# Reading the interface between a minibinder and SixA

A histidine set among arginines marks this site on the target, the phosphohistidine phosphatase SixA from Ignavibacteria. The binder is a 63-residue miniprotein with two helices. All structures and binding outcomes here are computational estimates, and none has been measured.

Target sequence: MNLYLVRHGAAEDKKPGGRDFDRELTEEGKKKMLTAAKGWKSVIPELDTLVSSPLARALQTAEIVRKEYGLKDEVIQDNRLSPGSRTEDIISLINEMPGDDVAIFGHEPDFSTHVSRLISNSGAEIDFKKGAVAKIVFHGRARLSAGTLEFLIPVKAFGA

Starting binder: HMTEEERRLRREILELKYVIVDIKEDVEEAEAEGDPAGREEAERRLEERQRDLREARAKLAAA

Computed backbone of the complex, before any changes:
């Protein structure tokens, strides 16, 4: 299976009296994500299932990708991708999903930890920029230390 | 047993940590792009959120 981890794009600051849950992508963040998603098709030819943190900035990032790939099914929202995400829960989540090409949308520092634990039992230092996409391949079901990191690509590689 | 106030403060602290990670990257990006006005704005936001985090931690410690 192919797992794609996507960190949400650039988001607005927390408004006075506002909730982190409701922070939205900036207009610049939306523009950069769209440009990146258009470029993804050269290295991510197909996507079957999109699963997002329910936080607005992650869901908005997933919707940009969904629209660009012309996917008819809605983005699945799952609280296991919310801030504080655990790698074991991510493994359970993606093993429940249909299709071979699954994208999950979430947050730092969680996704650096997930990549590290999915590809290594010794640890890895990961710099996971806003809007970047990582591809991890599993032979069969996802499990700790069983993934191969094929790429991690920042948005500026697609539109700089 | 955590009280409602303790639970609220722990949630606020978690949210602030994630917001601060995002803002720190905004500072780095503004520096890389040669945008001093953007850097100063992001640094102001960072300082404000870091103060909020310190205050929330102090309240939790007193709870």
């Amino acid at each position: 299976m192919n797992l794609y981890l996507v960190r949400h794009g650039a988001a607005e600051d927390k408004k006075p009296g506002g909730r982190d849950f409701d922070r939205e992508l900036t207009e610049e963040g939306k523009k950069k994500m769209l440009t990146a998603a258009k470029g993804w098709k050269s290295v991510i030819p197909e996507l079957d299932t999109l699963v997002s943190s329910p936080l607005a900035r992650a869901l908005q990032t997933a919707e940009i990708v969904r629209k660009e790939y012309g996917l008819k099914d809605e983005v699945i929202q799952d609280n296991r991708l919310s801030p504080g995400s655990r790698t074991e829960d991510i493994i359970s989540l993606i093993n429940e999903m249909p299709g071979d090409d699954v994208a999950i949308f979430g947050h730092e520092p969680d996704f650096s930890t997930h990549v590290s634990r999915l590809i290594s039992n010794s640890g890895a230092e990961i710099d996971f920029k806003k809007g970047a996409v990582a591809k991890i391949v599993f032979h069969g079901r996802a499990r700790l230390s069983a993934g191969t990191l094929e790429f991690l690509i920042p948005v500026k590689a697609f539109g700089a | 047993h955590m009280t409602e106030e303790e639970r609220r403060l722990r949630r606020e602290i978690l949210e602030l940590k994630y917001v601060i990670v995002d803002i720190k990257e905004d500072v780095e990006e503004a520096e890389a792009e040669g945008d001093p006005a953007g850097r100063e704005e992001a640094e102001r936001r960072l300082e404000e959120r870091q103060r909020d985090l310190r205050e929330a931690r102090a309240k939790l410690a007193a709870a």

Each variant mutates the running best, which at first is the starting binder.

## The acidic face of helix 1

Problem 1. True or false: relative to the running best, E15R with E25R would favor binding to the target.

Solution. False; the pair is predicted to disfavor binding strongly. Binder E15 rests against target D20, while binder E25 forms a salt bridge with target R7, touches K129 and K130, and hydrogen-bonds to the K130 backbone. The variant cannot be placed reliably on the target. Repulsion at position 25 is plausible, but neither mutation is tested alone.

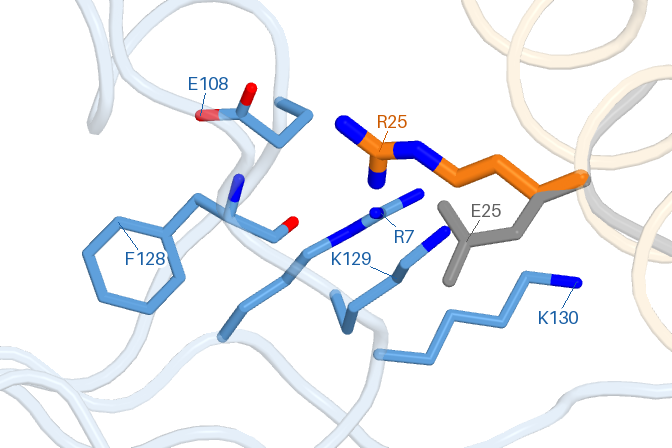
E25R laid onto the earlier design's pose near target R7, K129 and K130, with the old side chain gray, the new one orange and target residues blue. Throughout, dashed lines are the polar contacts of just the one model drawn; the text counts only contacts that most of the models share.

Problem 2. True or false: the E25S variant binds the target less tightly than the running best does.

Solution. False; it is predicted to bind more tightly, and E25S is carried forward. Serine trades the salt bridge to target R7 for a hydrogen bond and still touches K130. Binder E28 also comes near the like-charged target D127. A small polar group may fit here well enough to outweigh the lost charge pairing.

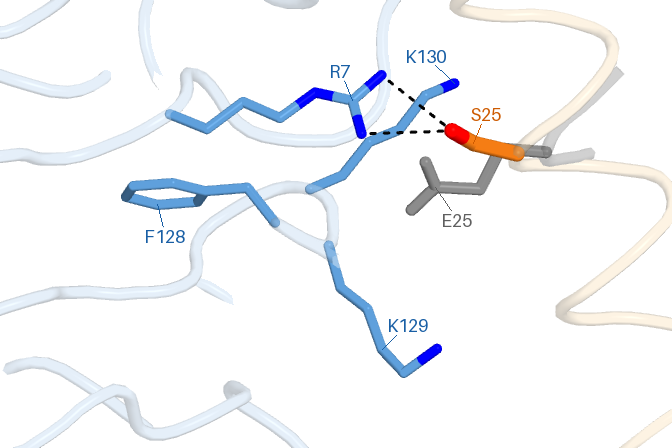
E25S beside target R7, K129 and K130.

Problem 3. Would the D26N variant hurt the binder's grip on the target?

Solution. Yes, it is expected to weaken binding, so binder D26 stays. Its salt bridge with target K130 becomes a hydrogen bond. Asparagine is about the size of aspartate, which suggests that the charge itself matters.

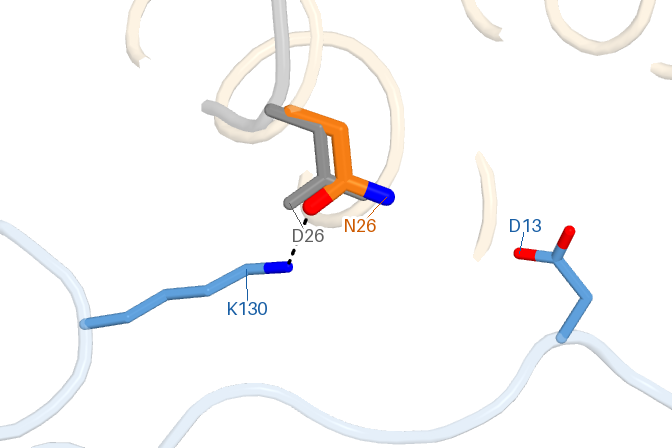
D26N with target D13 and K130.

Problem 4. True or false: relative to the running best, S25D with R39L would favor binding.

Solution. False; the pair disfavors predicted binding and is dropped. Aspartate restores a salt bridge to target R7 but loses serine's contact with K130. Binder position 39, on helix 2, has no lasting contact either way. The result fits a preference for a neutral residue at 25, although R39L may contribute.

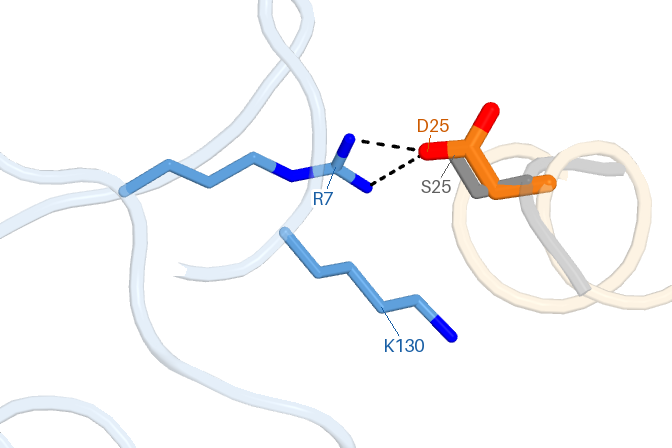
S25D with target R7 and K130.

## The patch around target P83 and the binder's N-terminal end

Problem 5. True or false: the Y18M variant binds less tightly than the running best does.

Solution. True, its computed binding is far weaker, and binder Y18 stays. The tyrosine lies against target P83, H107, E108, P109 and D110, hydrogen-bonding to D110 and the G84 backbone. Methionine reaches only P83 and H107. Its flexible chain apparently cannot replace a broad ring with a polar tip.

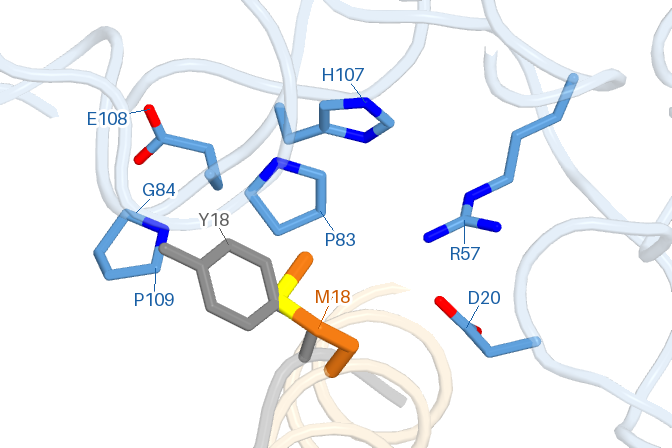
Y18M among target P83, G84, H107, E108 and P109.

Problem 6. Would the L14F variant hurt the binder's grip?

Solution. No, it is predicted to improve it, and L14F joins the running best. Leucine only grazes target P83, whereas phenylalanine settles against it. Aromatic faces often stack well on proline rings, which may explain the gain.

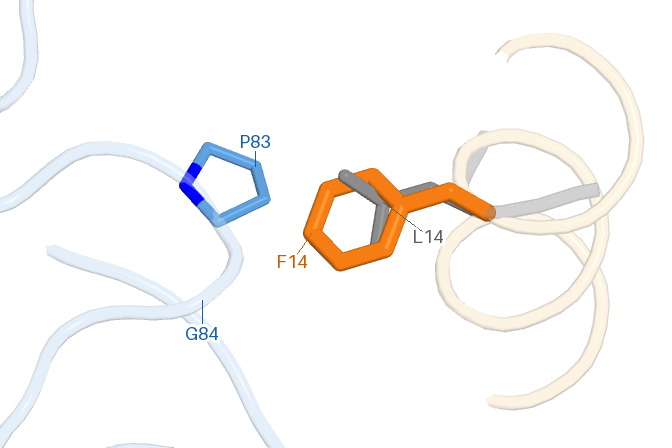
L14F beside target P83 and G84.

Problem 7. True or false: relative to the running best, E4P would favor binding.

Solution. False; modelled binding is essentially unaffected, and the mutation is not kept. Neither residue holds a contact with the target. Proline can break a helix, but is probably tolerated this close to the start of one.

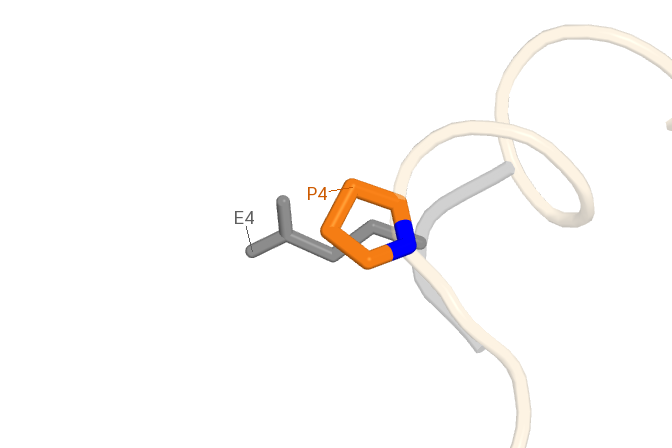
E4P, with no target residue near enough to draw.

## The arginine cluster and its neighbors

Problem 8. True or false: the variant with D22F and E29K binds less tightly than the running best does.

Solution. True, it is predicted to bind far less tightly and is dropped. Binder D22 forms salt bridges with target R7, R23 and R57, and binder E29 pairs with target K32. The variant has no trustworthy bound arrangement. Both mutations remove an acid facing positive charge, so either could be responsible.

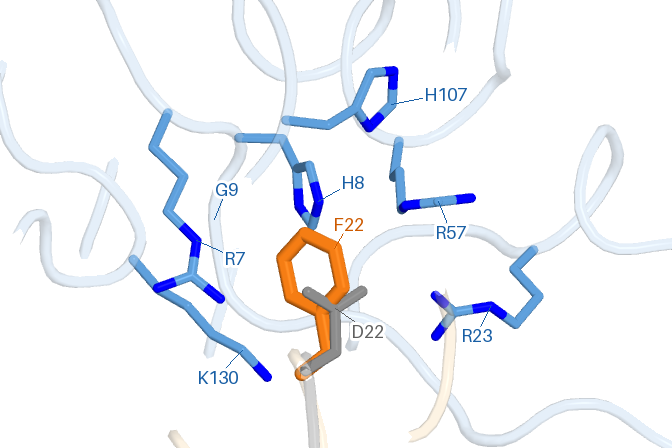
D22F laid onto the earlier design's pose, with target R7, H8, R23 and R57.

Problem 9. Would the Y18F variant hurt the binder's grip?

Solution. Yes, it weakens predicted binding, so tyrosine remains. Phenylalanine keeps the ring's packing but loses the hydrogen bonds to target G84 and D110. Alongside the larger loss with methionine, this suggests that ring and hydroxyl both contribute.

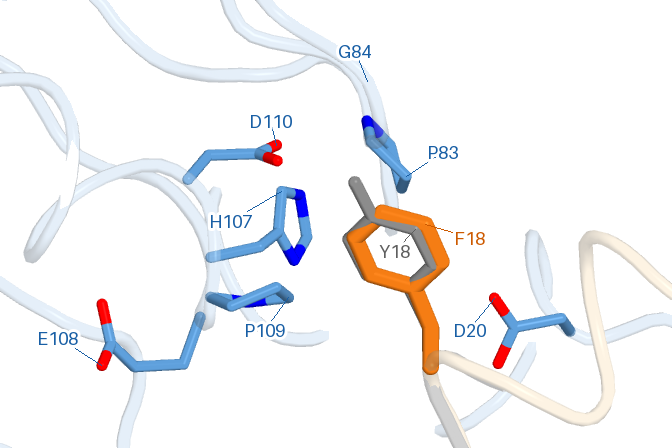
Y18F among target P83, G84, H107, P109 and D110.

## Helix 2 and the lysine-rich rim

Problem 10. True or false: relative to the running best, R57Q in the binder would favor binding.

Solution. False; computed binding is about the same, and the running best stands. This helix 2 position makes no sustained contact as arginine or glutamine, so the target presumably senses little of the change.

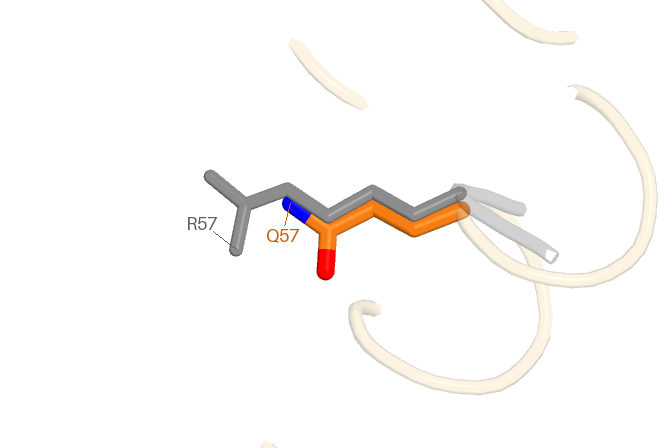
Binder mutation R57Q, with no target residue within drawing range.

Problem 11. True or false: the variant with M2L and E33D binds less tightly than the running best does.

Solution. False; predicted binding is roughly equal, and neither mutation is kept. Binder position 2, in a loop, has no regular partner before or after. At binder position 33, the shorter acid switches its salt bridge from target K32 to K156, possibly an even trade.

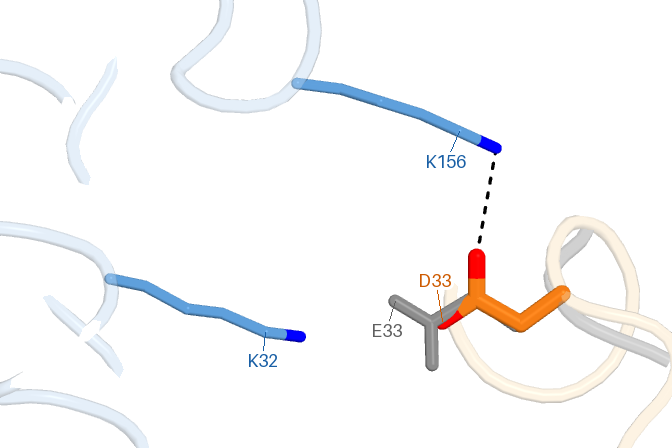
E33D with target K32 and K156.

Problem 12. Would the variant with I23L and A32E hurt the binder's grip?

Solution. No, it is expected to improve it, and both mutations are carried forward. Binder residue 23 just brushes target D13 in either form. Binder A32 scarcely reaches target K156, while E32 forms a salt bridge with target K129, though near the acidic D127. Elsewhere, binder E29 gains a salt bridge to target K130, and binder D22 loses its contacts with that lysine. The new charge pairs may explain the gain, but neither mutation can be credited alone.

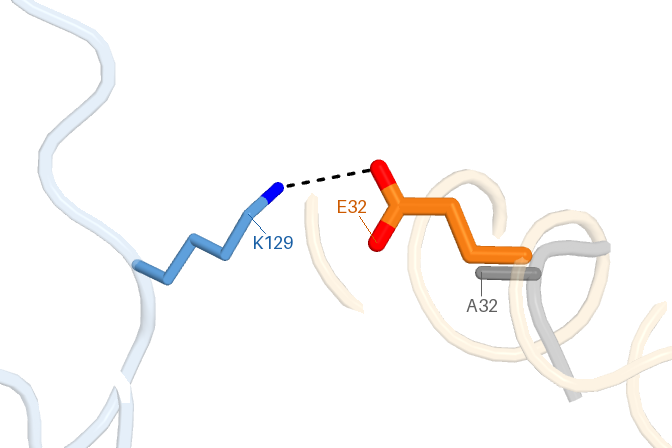
A32E beside target K129.

## Charged contacts at the center and edges

Problem 13. True or false: relative to the running best, D22F alone would favor binding.

Solution. False; it is predicted to disfavor binding strongly, and binder D22 stays. The salt bridges to target R7, R23 and R57 give way to a complex that cannot be modelled with confidence. This happens without E29K, probably because a bulky nonpolar ring suits the arginine cluster poorly.

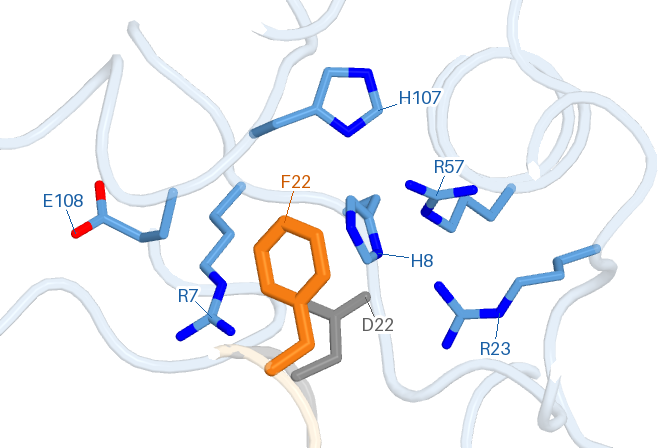
D22F among target R7, H8, R23 and R57.

Problem 14. True or false: the E33I variant binds less tightly than the running best does.

Solution. False; modelled binding is roughly equal, and binder E33 remains. Isoleucine gives up the salt bridge to target K32 and finds no stable replacement. That bridge seems to add little, as is common for charge pairs exposed to water.

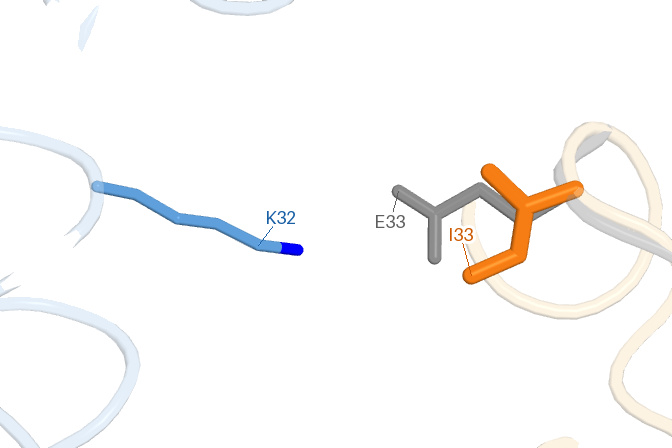
E33I with target K32.

Problem 15. Would the variant with E15N and E33D hurt the binder's grip?

Solution. Yes, it is predicted to weaken binding greatly and is dropped. In the running best, binder E15 touches target D20 and hydrogen-bonds to its backbone; asparagine keeps the touch but loses the bond. Binder D33 only skims target K32 and K156, and binder E29 loses its bridge to target K130. Earlier tolerance at position 33 casts suspicion on E15N, but that mutation is not isolated and D33 makes different contacts this time.

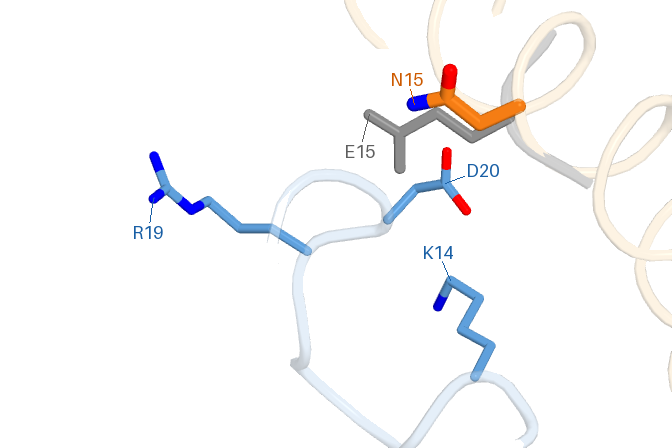
E15N near target K14, R19 and D20.

Problem 16. True or false: relative to the running best, D22H would favor binding.

Solution. False; it strongly disfavors computed binding and is not kept. Aspartate pairs with target R7, R23 and R57, while the histidine variant has no dependable placement. Like phenylalanine, histidine is larger and lacks the negative charge, so polarity alone appears insufficient.

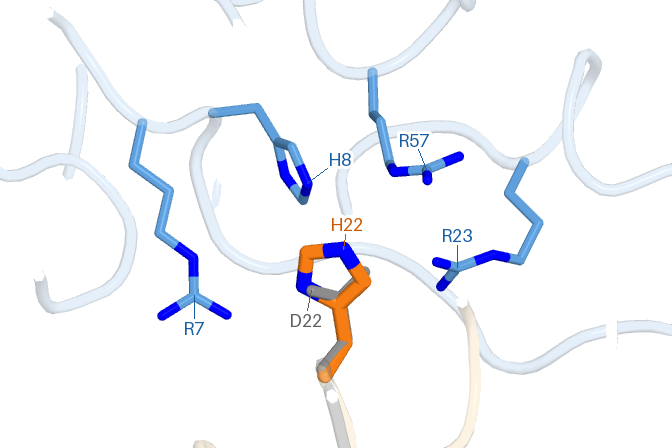
D22H laid onto the earlier design's pose, with target R7, H8, R23 and R57.

## The whole interface

The overall best design carries L14F, I23L, E25S and A32E. Its predicted binding is far better than that of the starting binder, and its interface is modelled with confidence.

Final binder: HMTEEERRLRREIFELKYVIVDLKSDVEEAEEEGDPAGREEAERRLEERQRDLREARAKLAAA

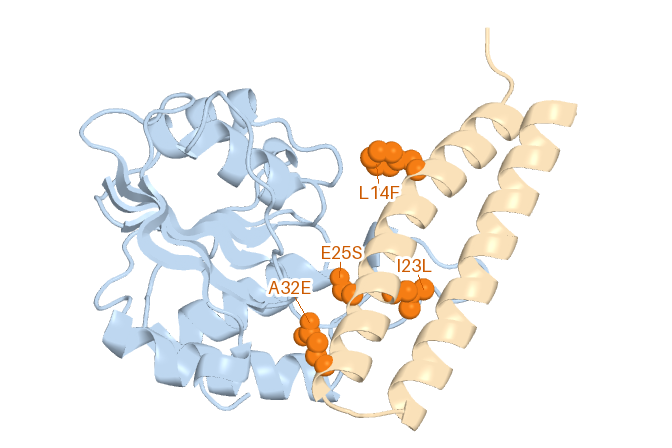
The final complex, with the target pale blue, the binder pale orange and side chains that differ from the start as orange spheres.

The predictions favor an interface anchored on helix 1 by binder D22, a compact acid facing the target's arginines, and Y18, whose ring packs broadly while its hydroxyl makes hydrogen bonds. They also favor an aromatic ring at binder position 14 against target P83, a small neutral serine at 25 beside target R7, and an acid at 26 for target K130.

Glutamates at binder positions 15, 29 and 32, and leucine at 23, have support only from paired mutations. Binder R45 and R49 meet target D13 but are untested, while binder positions 2, 4, 33 and 57 appear tolerant. The predictions argue against rings at 22, removing the ring or hydroxyl at 18, neutralizing 26, and reversing the charges at 15 and 25 together.